# Fitting a nanobody to the loops of a PH domain-containing protein

A surface made largely of loops poses a chemical problem. Its exposed backbone groups need hydrogen-bond partners to replace water, while its scattered nonpolar side chains need close-fitting cover. The target here, a PH domain-containing protein from Sordariomycetes, presented such a surface to a nanobody. All structures and outcomes below were computed predictions, untested by experiment.

Target sequence: MMKPLYNAFIRTHHITSRKKVQRLRHAAQVLQVDFVMLRFGGAPGLMYVESQSEEAVAEWVAAVHSLRYKDYRCLRKPSPVQAAEFGAQADANIAVERLGDGFHEIYSVAEFGKQIDLRGLRDWWQKAMGYKSE

Starting nanobody: QVQLVESGGRLVQTGGSLRLSCAASGDTSRIYEVGWFRQAPGKEREFVAAINGAGDSKYYADSVAGRFTISRDNAKNTVALQMNSLKPEDTAIYYCAARSPSSSSARLVYWGQGTQVTVSS

Here is the predicted structure of the unmutated complex.
Amino acid sequence: MMKPLYNAFIRTHHITSRKKVQRLRHAAQVLQVDFVMLRFGGAPGLMYVESQSEEAVAEWVAAVHSLRYKDYRCLRKPSPVQAAEFGAQADANIAVERLGDGFHEIYSVAEFGKQIDLRGLRDWWQKAMGYKSE
Amino acid sequence: QVQLVESGGRLVQTGGSLRLSCAASGDTSRIYEVGWFRQAPGKEREFVAAINGAGDSKYYADSVAGRFTISRDNAKNTVALQMNSLKPEDTAIYYCAARSPSSSSARLVYWGQGTQVTVSS
Repeated sequence: MMKPLYNAFIRTHHITSRKKVQRLRHAAQVLQVDFVMLRFGGAPGLMYVESQSEEAVAEWVAAVHSLRYKDYRCLRKPSPVQAAEFGAQADANIAVERLGDGFHEIYSVAEFGKQIDLRGLRDWWQKAMGYKSE
Repeated sequence: QVQLVESGGRLVQTGGSLRLSCAASGDTSRIYEVGWFRQAPGKEREFVAAINGAGDSKYYADSVAGRFTISRDNAKNTVALQMNSLKPEDTAIYYCAARSPSSSSARLVYWGQGTQVTVSS
């Protein structure tokens, strides 16, 4: 029985508050969110969340919004992960490079984008970031 | 562990139609996308179509767009590929593949063993 996977993508001006990040880590634990990564540091702030629970994704995104990050935009609202060309990416080396479930801090836009690409979501992300037309 | 089994491949005339099915078993709770690939003799395996777990998003290779339709059968936990207006160039072994999200698992994609489709002139 195959289940949907849900995701969302948020941009802020920056992510530099350790207290806010710890609140979001705690929220992910309480809500049983499968995966979060955020790009810690100066502009831009980026956050990606995924879970097989749509409600968990939506509630975690609401938690981010409630923390009042500067220039908050939910660029991709909670929704089922879009189908995409996913290629023959069964290479074991690619599998070990992909971040596993949990809560992750990342420190560059390039690394964040790499993790999105490893999920097969390059087009989705490029459109959300404005690198590519909708 | 997930097992995928394709069925429905057979010989069909040019212009005909065929429906392939992919059945998933084992720990399917983390599969969020299923796709079809094909491989003709002497060629590299190529993407054909994908459908997300919700069934509301589909993606097709240009070579099959408008002729093939991917769908889910929720009652049977299967994914189907309806192939219409078949051409000799569609002759290949068709493989079902499934994506799992990032987990403690080392594998991103599970593969079936394939089903042969042959389109005669």

Numbering runs sequentially along each chain, without antibody conventions. The nanobody began with CDR1 against the target's N-terminus, CDR2 along target Pro80 to Glu85, and CDR3 near target Arg98. Several of its side chains surrounded target Phe86. Each round made replacements in the parent, the best nanobody so far, and was judged against it.

## Round 1

The binder was altered by changing threonine 28 to serine and serine 102 to threonine. Its predicted grip was thereby greatly loosened. Thr28 in CDR1 had hydrogen-bonded to the backbone of target Met1, and Ser102 in CDR3 had rested against target Arg98. Both replacements kept a hydroxyl, yet no reliable complex emerged, leaving the cause unclear.

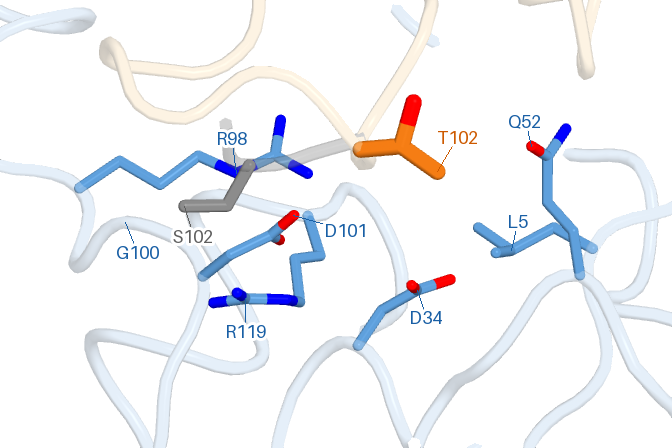
Serine 102 to threonine, with the variant overlaid on the parent's pose near target Arg98 and Asp101; old side chains are gray, new ones orange and target residues blue. In every panel, a dashed line is a polar contact in that particular model; the description keeps to bonds found in a majority of the models.

## Round 2

When arginine 30 was changed to asparagine and proline 101 to leucine, predicted affinity fell sharply. Arg30 in CDR1 had only grazed target Gln52, and Pro101 in CDR3 target Leu5 and Arg98. The variant could not be placed with confidence. Lost charge or added bulk may have mattered.

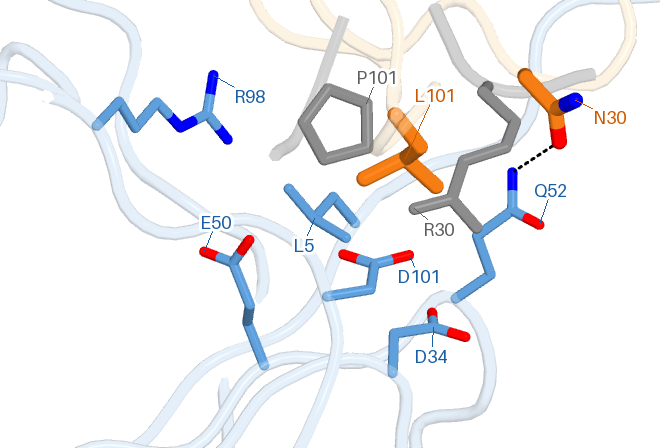
Arginine 30 to asparagine and proline 101 to leucine, near target Leu5, Gln52 and Arg98.

## Round 3

Changing serine 57 to isoleucine made the nanobody bind far worse in the model. This CDR2 serine had lain against target Gln82 and Ala83, hydrogen-bonding to the latter's backbone. No dependable pose remained, plausibly because isoleucine is larger and has no hydroxyl to offer.

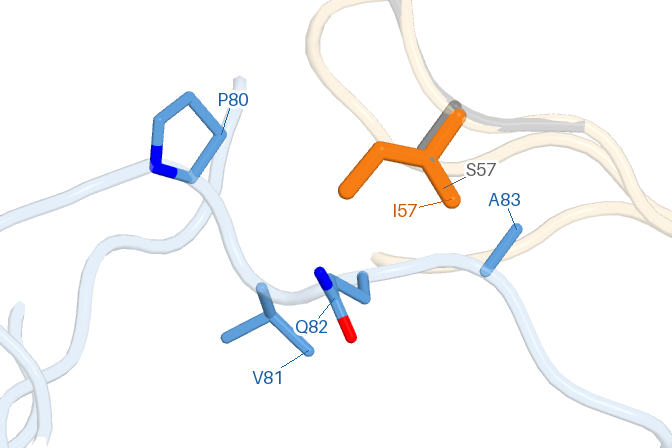
Serine 57 to isoleucine, overlaid on the parent's pose beside target Gln82 and Ala83.

## Round 4

Serine 29 to lysine with tyrosine 32 to threonine was predicted to be strongly affinity-reducing. In CDR1, the backbone of Ser29 had bonded to target Gln52, while Tyr32 covered target Leu5. The binding geometry became uncertain. Threonine may have been too short to cover the leucine, although the lysine could also have been responsible.

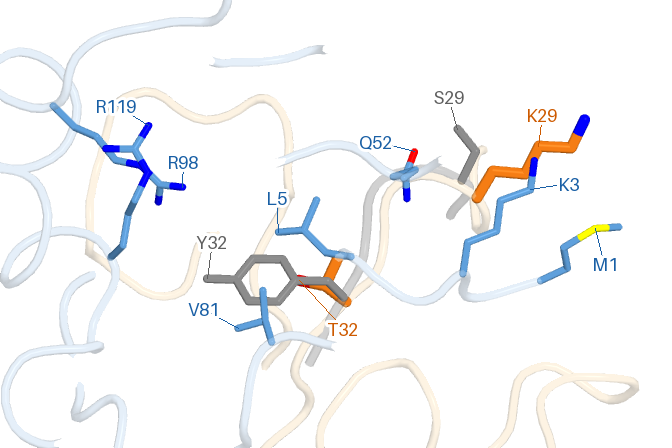
Serine 29 to lysine and tyrosine 32 to threonine, overlaid on the parent's pose near target Gln52 and Leu5.

## Round 5

After proline 101 to serine and serine 103 to tyrosine, predicted binding was much improved. CDR3 position 101 still touched the target only lightly. Ser103 had merely brushed target Asp101, whereas Tyr103 lay against target Leu99 and Gly100. Elsewhere, binder Ala24 and Val34 gained contact with target Met1, and binder Asp56 with target Pro80. The ring's reach or release of proline's backbone constraint may have helped. This variant became the parent.

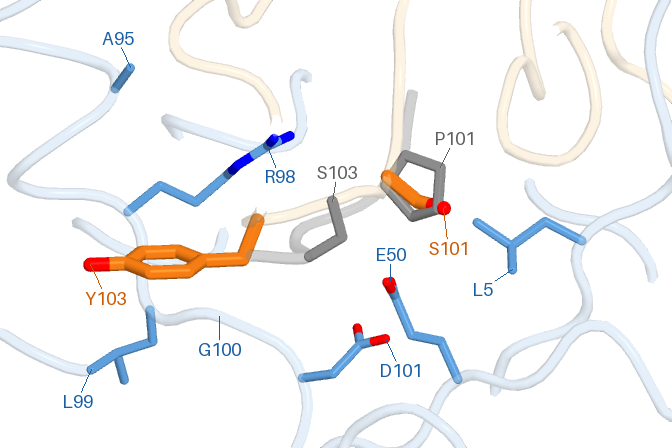
Proline 101 to serine and serine 103 to tyrosine, near target Arg98, Leu99, Gly100 and Asp101.

## Round 6

The nanobody was altered by isoleucine 51 to proline and arginine 99 to glycine, and its modelled hold weakened greatly. Ile51 in CDR2 had made little contact, but Arg99 in CDR3 had leaned on target Phe86. No credible complex formed. Glycine removed that side chain, while proline might have distorted the start of CDR2.

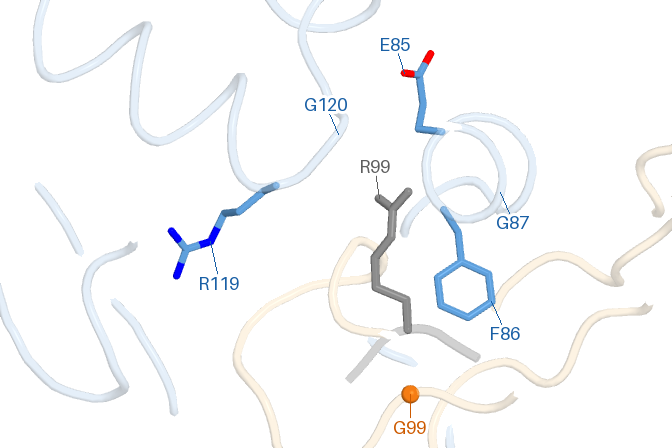
Arginine 99 to glycine, near target Glu85, Phe86 and Arg119.

## Round 7

With aspartate 56 to threonine and tyrosine 103 to serine, computed affinity dropped steeply. CDR2 position 56 lost its contact with target Pro80, and the restored Ser103 no longer reached target Leu99 and Gly100. Binder Phe47 gained contact with target Phe86, but packing on target Met1 and Ala83 diminished. The result fitted a need for reach at position 103 without isolating it.

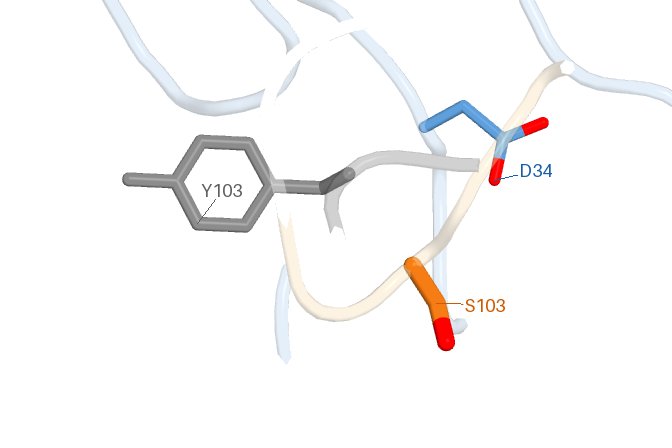
Tyrosine 103 to serine, with the parent overlaid on the new pose and target Asp34 drawn.

## Round 8

Glutamate 33 to serine and tyrosine 103 to lysine together made the nanobody a better predicted binder. Glu33 in CDR1 had bonded to the backbone of target Ala84 and touched target Phe86; serine kept only the Phe86 contact. Lys103 retained target Gly100 but left Leu99. Contacts alone did not explain the gain, though removing a carboxylate from beside an aromatic ring may have lowered the cost of shedding water. Both replacements were carried forward.

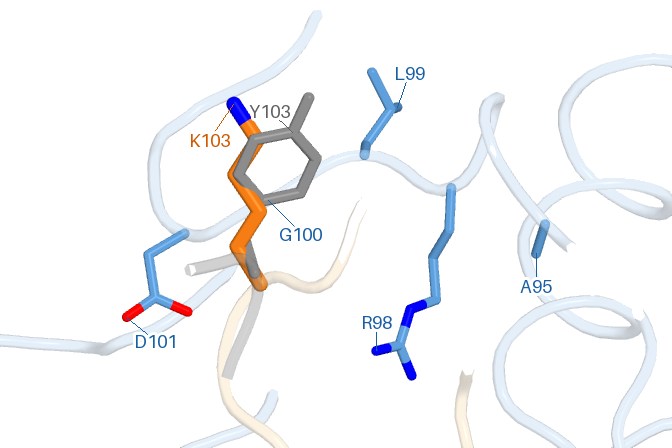
Tyrosine 103 to lysine, near target Leu99, Gly100 and Asp101.

## Round 9

Serine 57 to arginine with arginine 99 to tyrosine proved severely affinity-reducing in the prediction. The parent's hydrogen bonds from Ser57 and Arg99 to the backbones of target Ala83 and Glu85 disappeared, as did Arg99's packing on target Phe86. The nanobody adopted a different pose, with Arg57 grazing target Ser53 and Tyr99 against target Ala27, Val30, Leu31, Glu59 and Ala63. These new contacts evidently did not compensate.

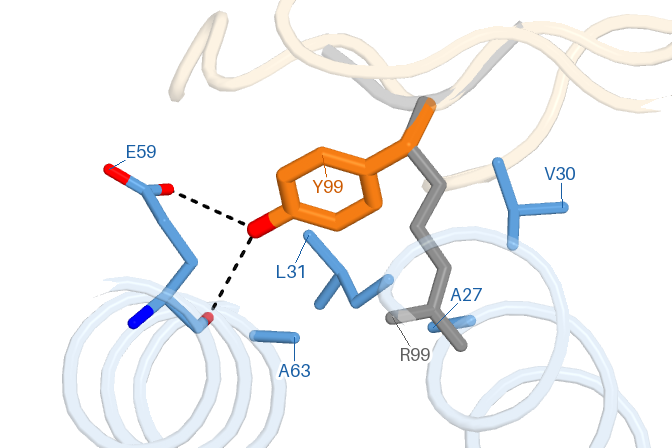
Arginine 99 to tyrosine, with the parent overlaid on the new pose near target Val30, Leu31 and Glu59.

## Round 10

Following serine 100 to glutamate, predicted binding was essentially unchanged. This CDR3 position went from grazing target Arg98 to bonding with it through the binder's backbone, without forming a salt bridge. Meanwhile, binder Ala50 lost contact with target Phe86, and binder Lys103 with target Gly100. Gains and losses perhaps cancelled, and the parent was retained.

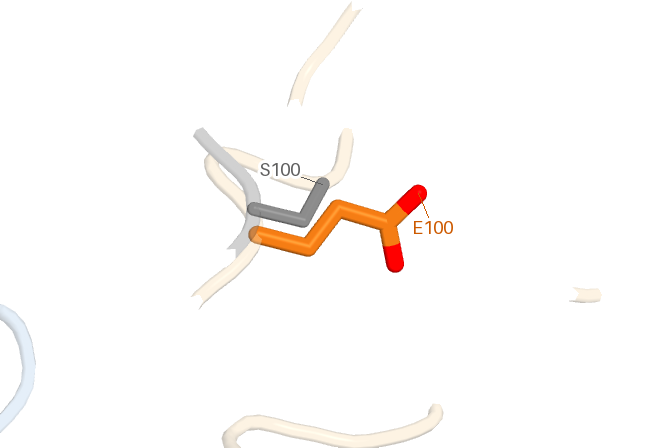
Serine 100 to glutamate, with no target residue close enough to be drawn.

## Round 11

The parent was altered by serine 33 to glutamate and valine 109 to isoleucine, which greatly loosened its predicted grip. Glu33 kept contact with target Phe86, reached target Ala83 and regained its bond to the target's Ala84 backbone. However, Ile109 in CDR3 only skimmed Phe86, which valine had packed against, and binder Val79 lost target Met1. Either the returning charge or a poorer fit around the ring could have been costly.

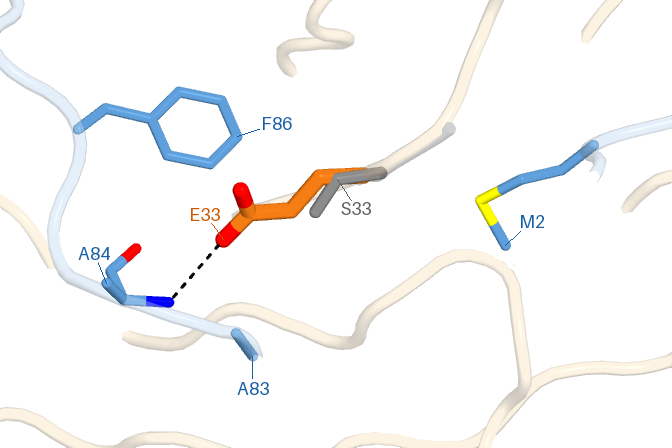
Serine 33 to glutamate, beside target Ala83, Ala84 and Phe86.

## Round 12

When glycine 53 was changed to tyrosine, expected affinity declined sharply. This CDR2 glycine had lightly touched target Met2, Lys3 and Pro4. Tyrosine packed against Met2 and Pro4, but binder Ala24, Arg72 and Asn77 lost packing on the target's opening methionines. The ring probably displaced the N-terminus, sacrificing more than it gained.

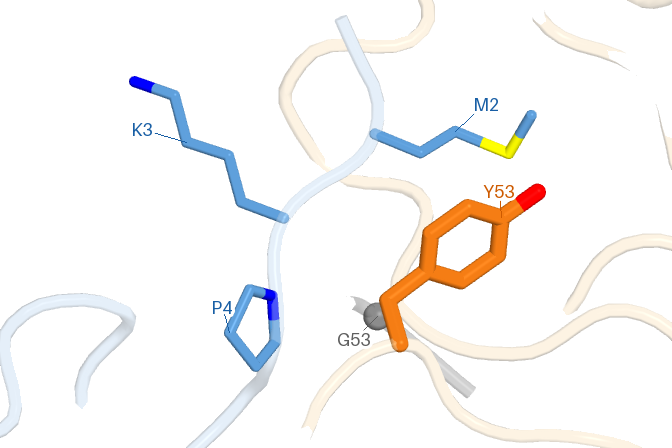
Glycine 53 to tyrosine, beside target Met2, Lys3 and Pro4.

## Round 13

Glycine 35 to isoleucine and tyrosine 59 to leucine made modelled binding far worse. Gly35 in CDR1 had bordered target Phe86, and Tyr59 in CDR2 had covered target Ala83 and Ala84. The variant found no convincing pose. Isoleucine may have crowded the phenylalanine, or leucine may have covered the alanines less well than a flat ring.

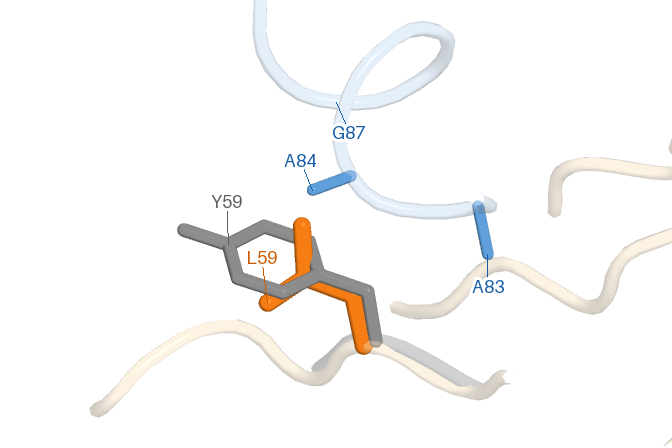
Tyrosine 59 to leucine, overlaid on the parent's pose near target Ala83 and Ala84.

## Round 14

Serine 29 to arginine with leucine 108 to isoleucine was computed to be strongly affinity-reducing. Ser29 had bonded through its backbone to target Gln52, and Leu108 in CDR3 had rested on target Arg98. The resulting placement was unreliable. As in round 4, a long cation at position 29 accompanied a loss, but isoleucine's different branching was another possible cause.

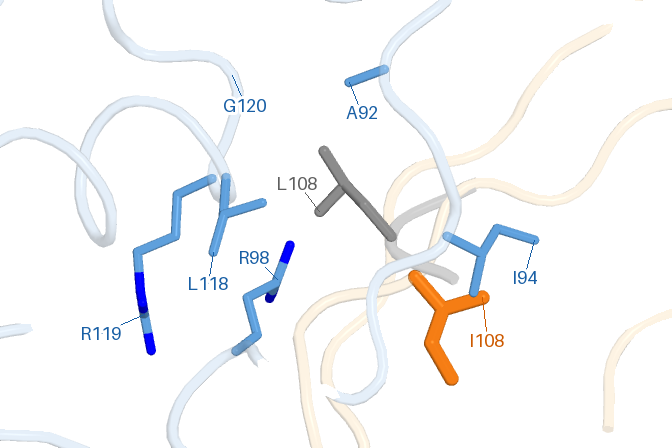
Leucine 108 to isoleucine, near target Ile94, Arg98 and Arg119.

## Round 15

After valine 34 to isoleucine, predicted binding was reduced. Both side chains packed against target Met2 from CDR1. Binder Thr28 gained a bond to the backbone of target Met1, while binder Val79 lost contact with that residue. The extra carbon may have nudged the N-terminus out of a snug fit.

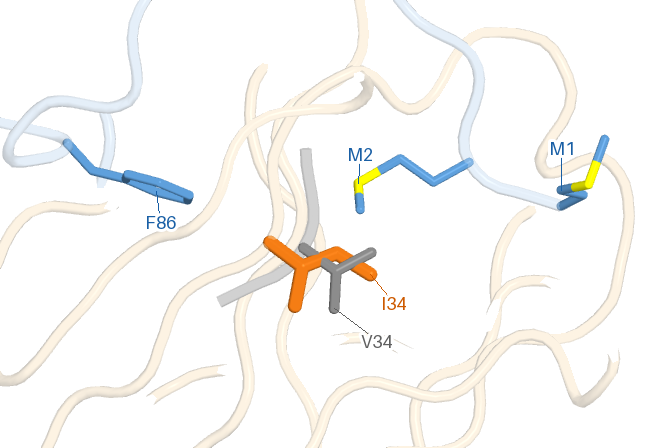
Valine 34 to isoleucine, near target Met1, Met2 and Phe86.

## Round 16

The binder was altered by alanine 50 to glycine and serine 102 to methionine, and its predicted hold became much weaker. Ala50 in CDR2 had touched target Phe86, while the backbone of Ser102 had bonded to target Arg98. No trustworthy arrangement was obtained. Losing a methyl beside the ring, or disturbing CDR3, could account for this.

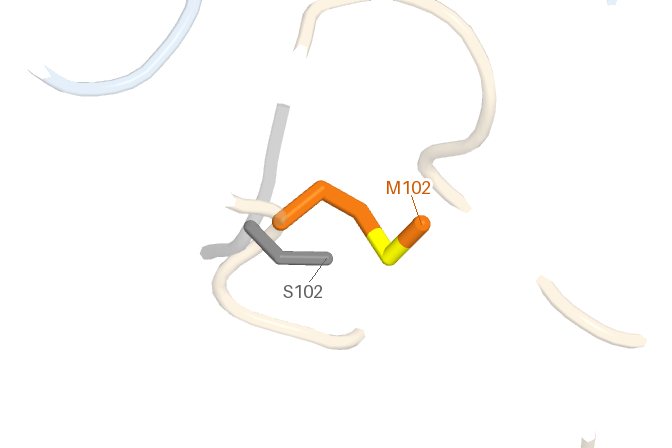
Serine 102 to methionine, with no target residue near enough to be drawn.

## Round 17

With serine 104 to alanine and leucine 108 to tyrosine, modelled affinity fell markedly. Within CDR3, Ser104 had no lasting target contact, whereas Leu108 had lain against target Arg98. The complex was poorly defined. Together with round 14, this suggested that leucine's shape mattered, although neither round changed it alone.

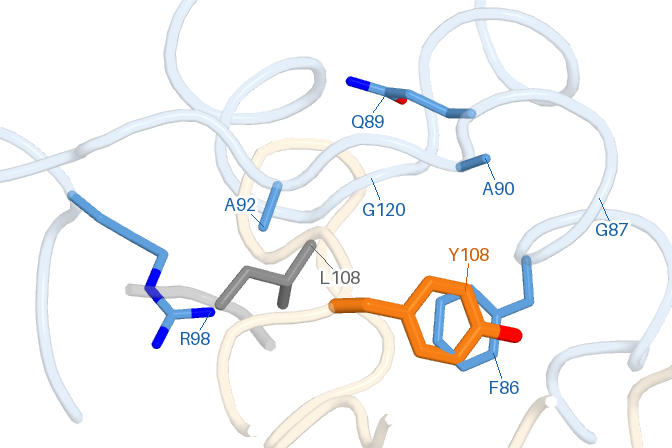
Leucine 108 to tyrosine, overlaid on the parent's pose near target Phe86, Gln89 and Arg98.

## Round 18

Changing isoleucine 31 to valine made the nanobody bind better in the model. This CDR1 position stayed against target Met2, although its backbone hydrogen bond with target Lys3 was lost. The contacts did not explain the improvement; the smaller side chain may simply have left the methionine more room. The replacement was kept.

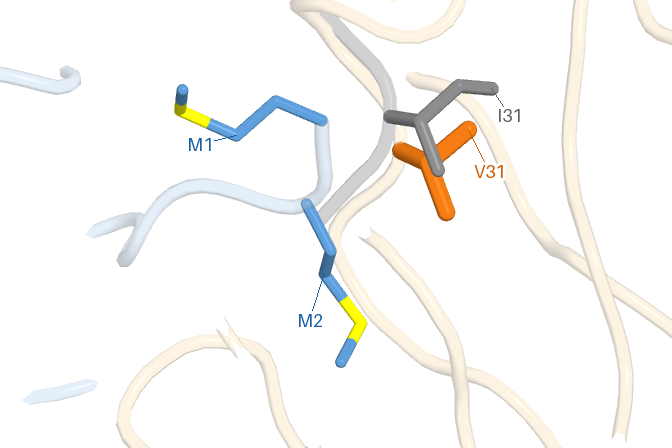
Isoleucine 31 to valine, beside target Met1 and Met2.

## What the target wanted

The best design came from round 18 and was predicted to bind far better than the start. It carried isoleucine 31 to valine, glutamate 33 to serine, proline 101 to serine and serine 103 to lysine.

Final nanobody: QVQLVESGGRLVQTGGSLRLSCAASGDTSRVYSVGWFRQAPGKEREFVAAINGAGDSKYYADSVAGRFTISRDNAKNTVALQMNSLKPEDTAIYYCAARSSSKSSARLVYWGQGTQVTVSS

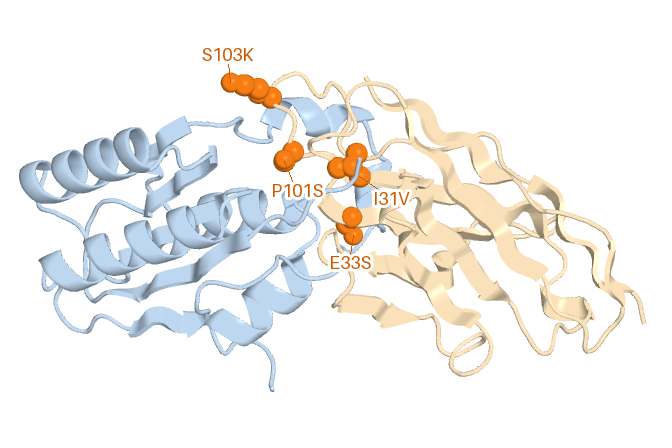
The final complex, with the target pale blue, the binder pale orange and side chains differing from the start as orange spheres.

The predictions favored a close enclosure of target Phe86, built from binder Ser33, Phe37, Ala50, Ala97, Arg99 and Val109. Around target Met1 and Met2, they favored compact valines at binder positions 31 and 34 and glycine at 53, with binder Thr28, Arg72 and Asn77 bonding to the target's backbone.

Along target Val81 to Glu85, the preferred design supplied hydrogen bonds from binder Ser33, Asn52, Ser57, Tyr59 and Arg99. Binder Tyr32 covered target Leu5, binder Leu108 rested near target Ile94 and Arg98, and binder Arg30 formed a salt bridge with target Asp101. Longer side chains at binder position 103 and serine at 101 appeared in the improved designs, though always through paired replacements.

The clearest things to avoid, according to the single replacements, were extra bulk beside the target's N-terminus and a branched hydrocarbon at binder position 57. Paired replacements argued more tentatively against glutamate at 33, long cations at 29, and giving up Arg99 or Leu108. Overall, the predictions favored snug packing and polar partners for exposed backbone over simply adding contacts.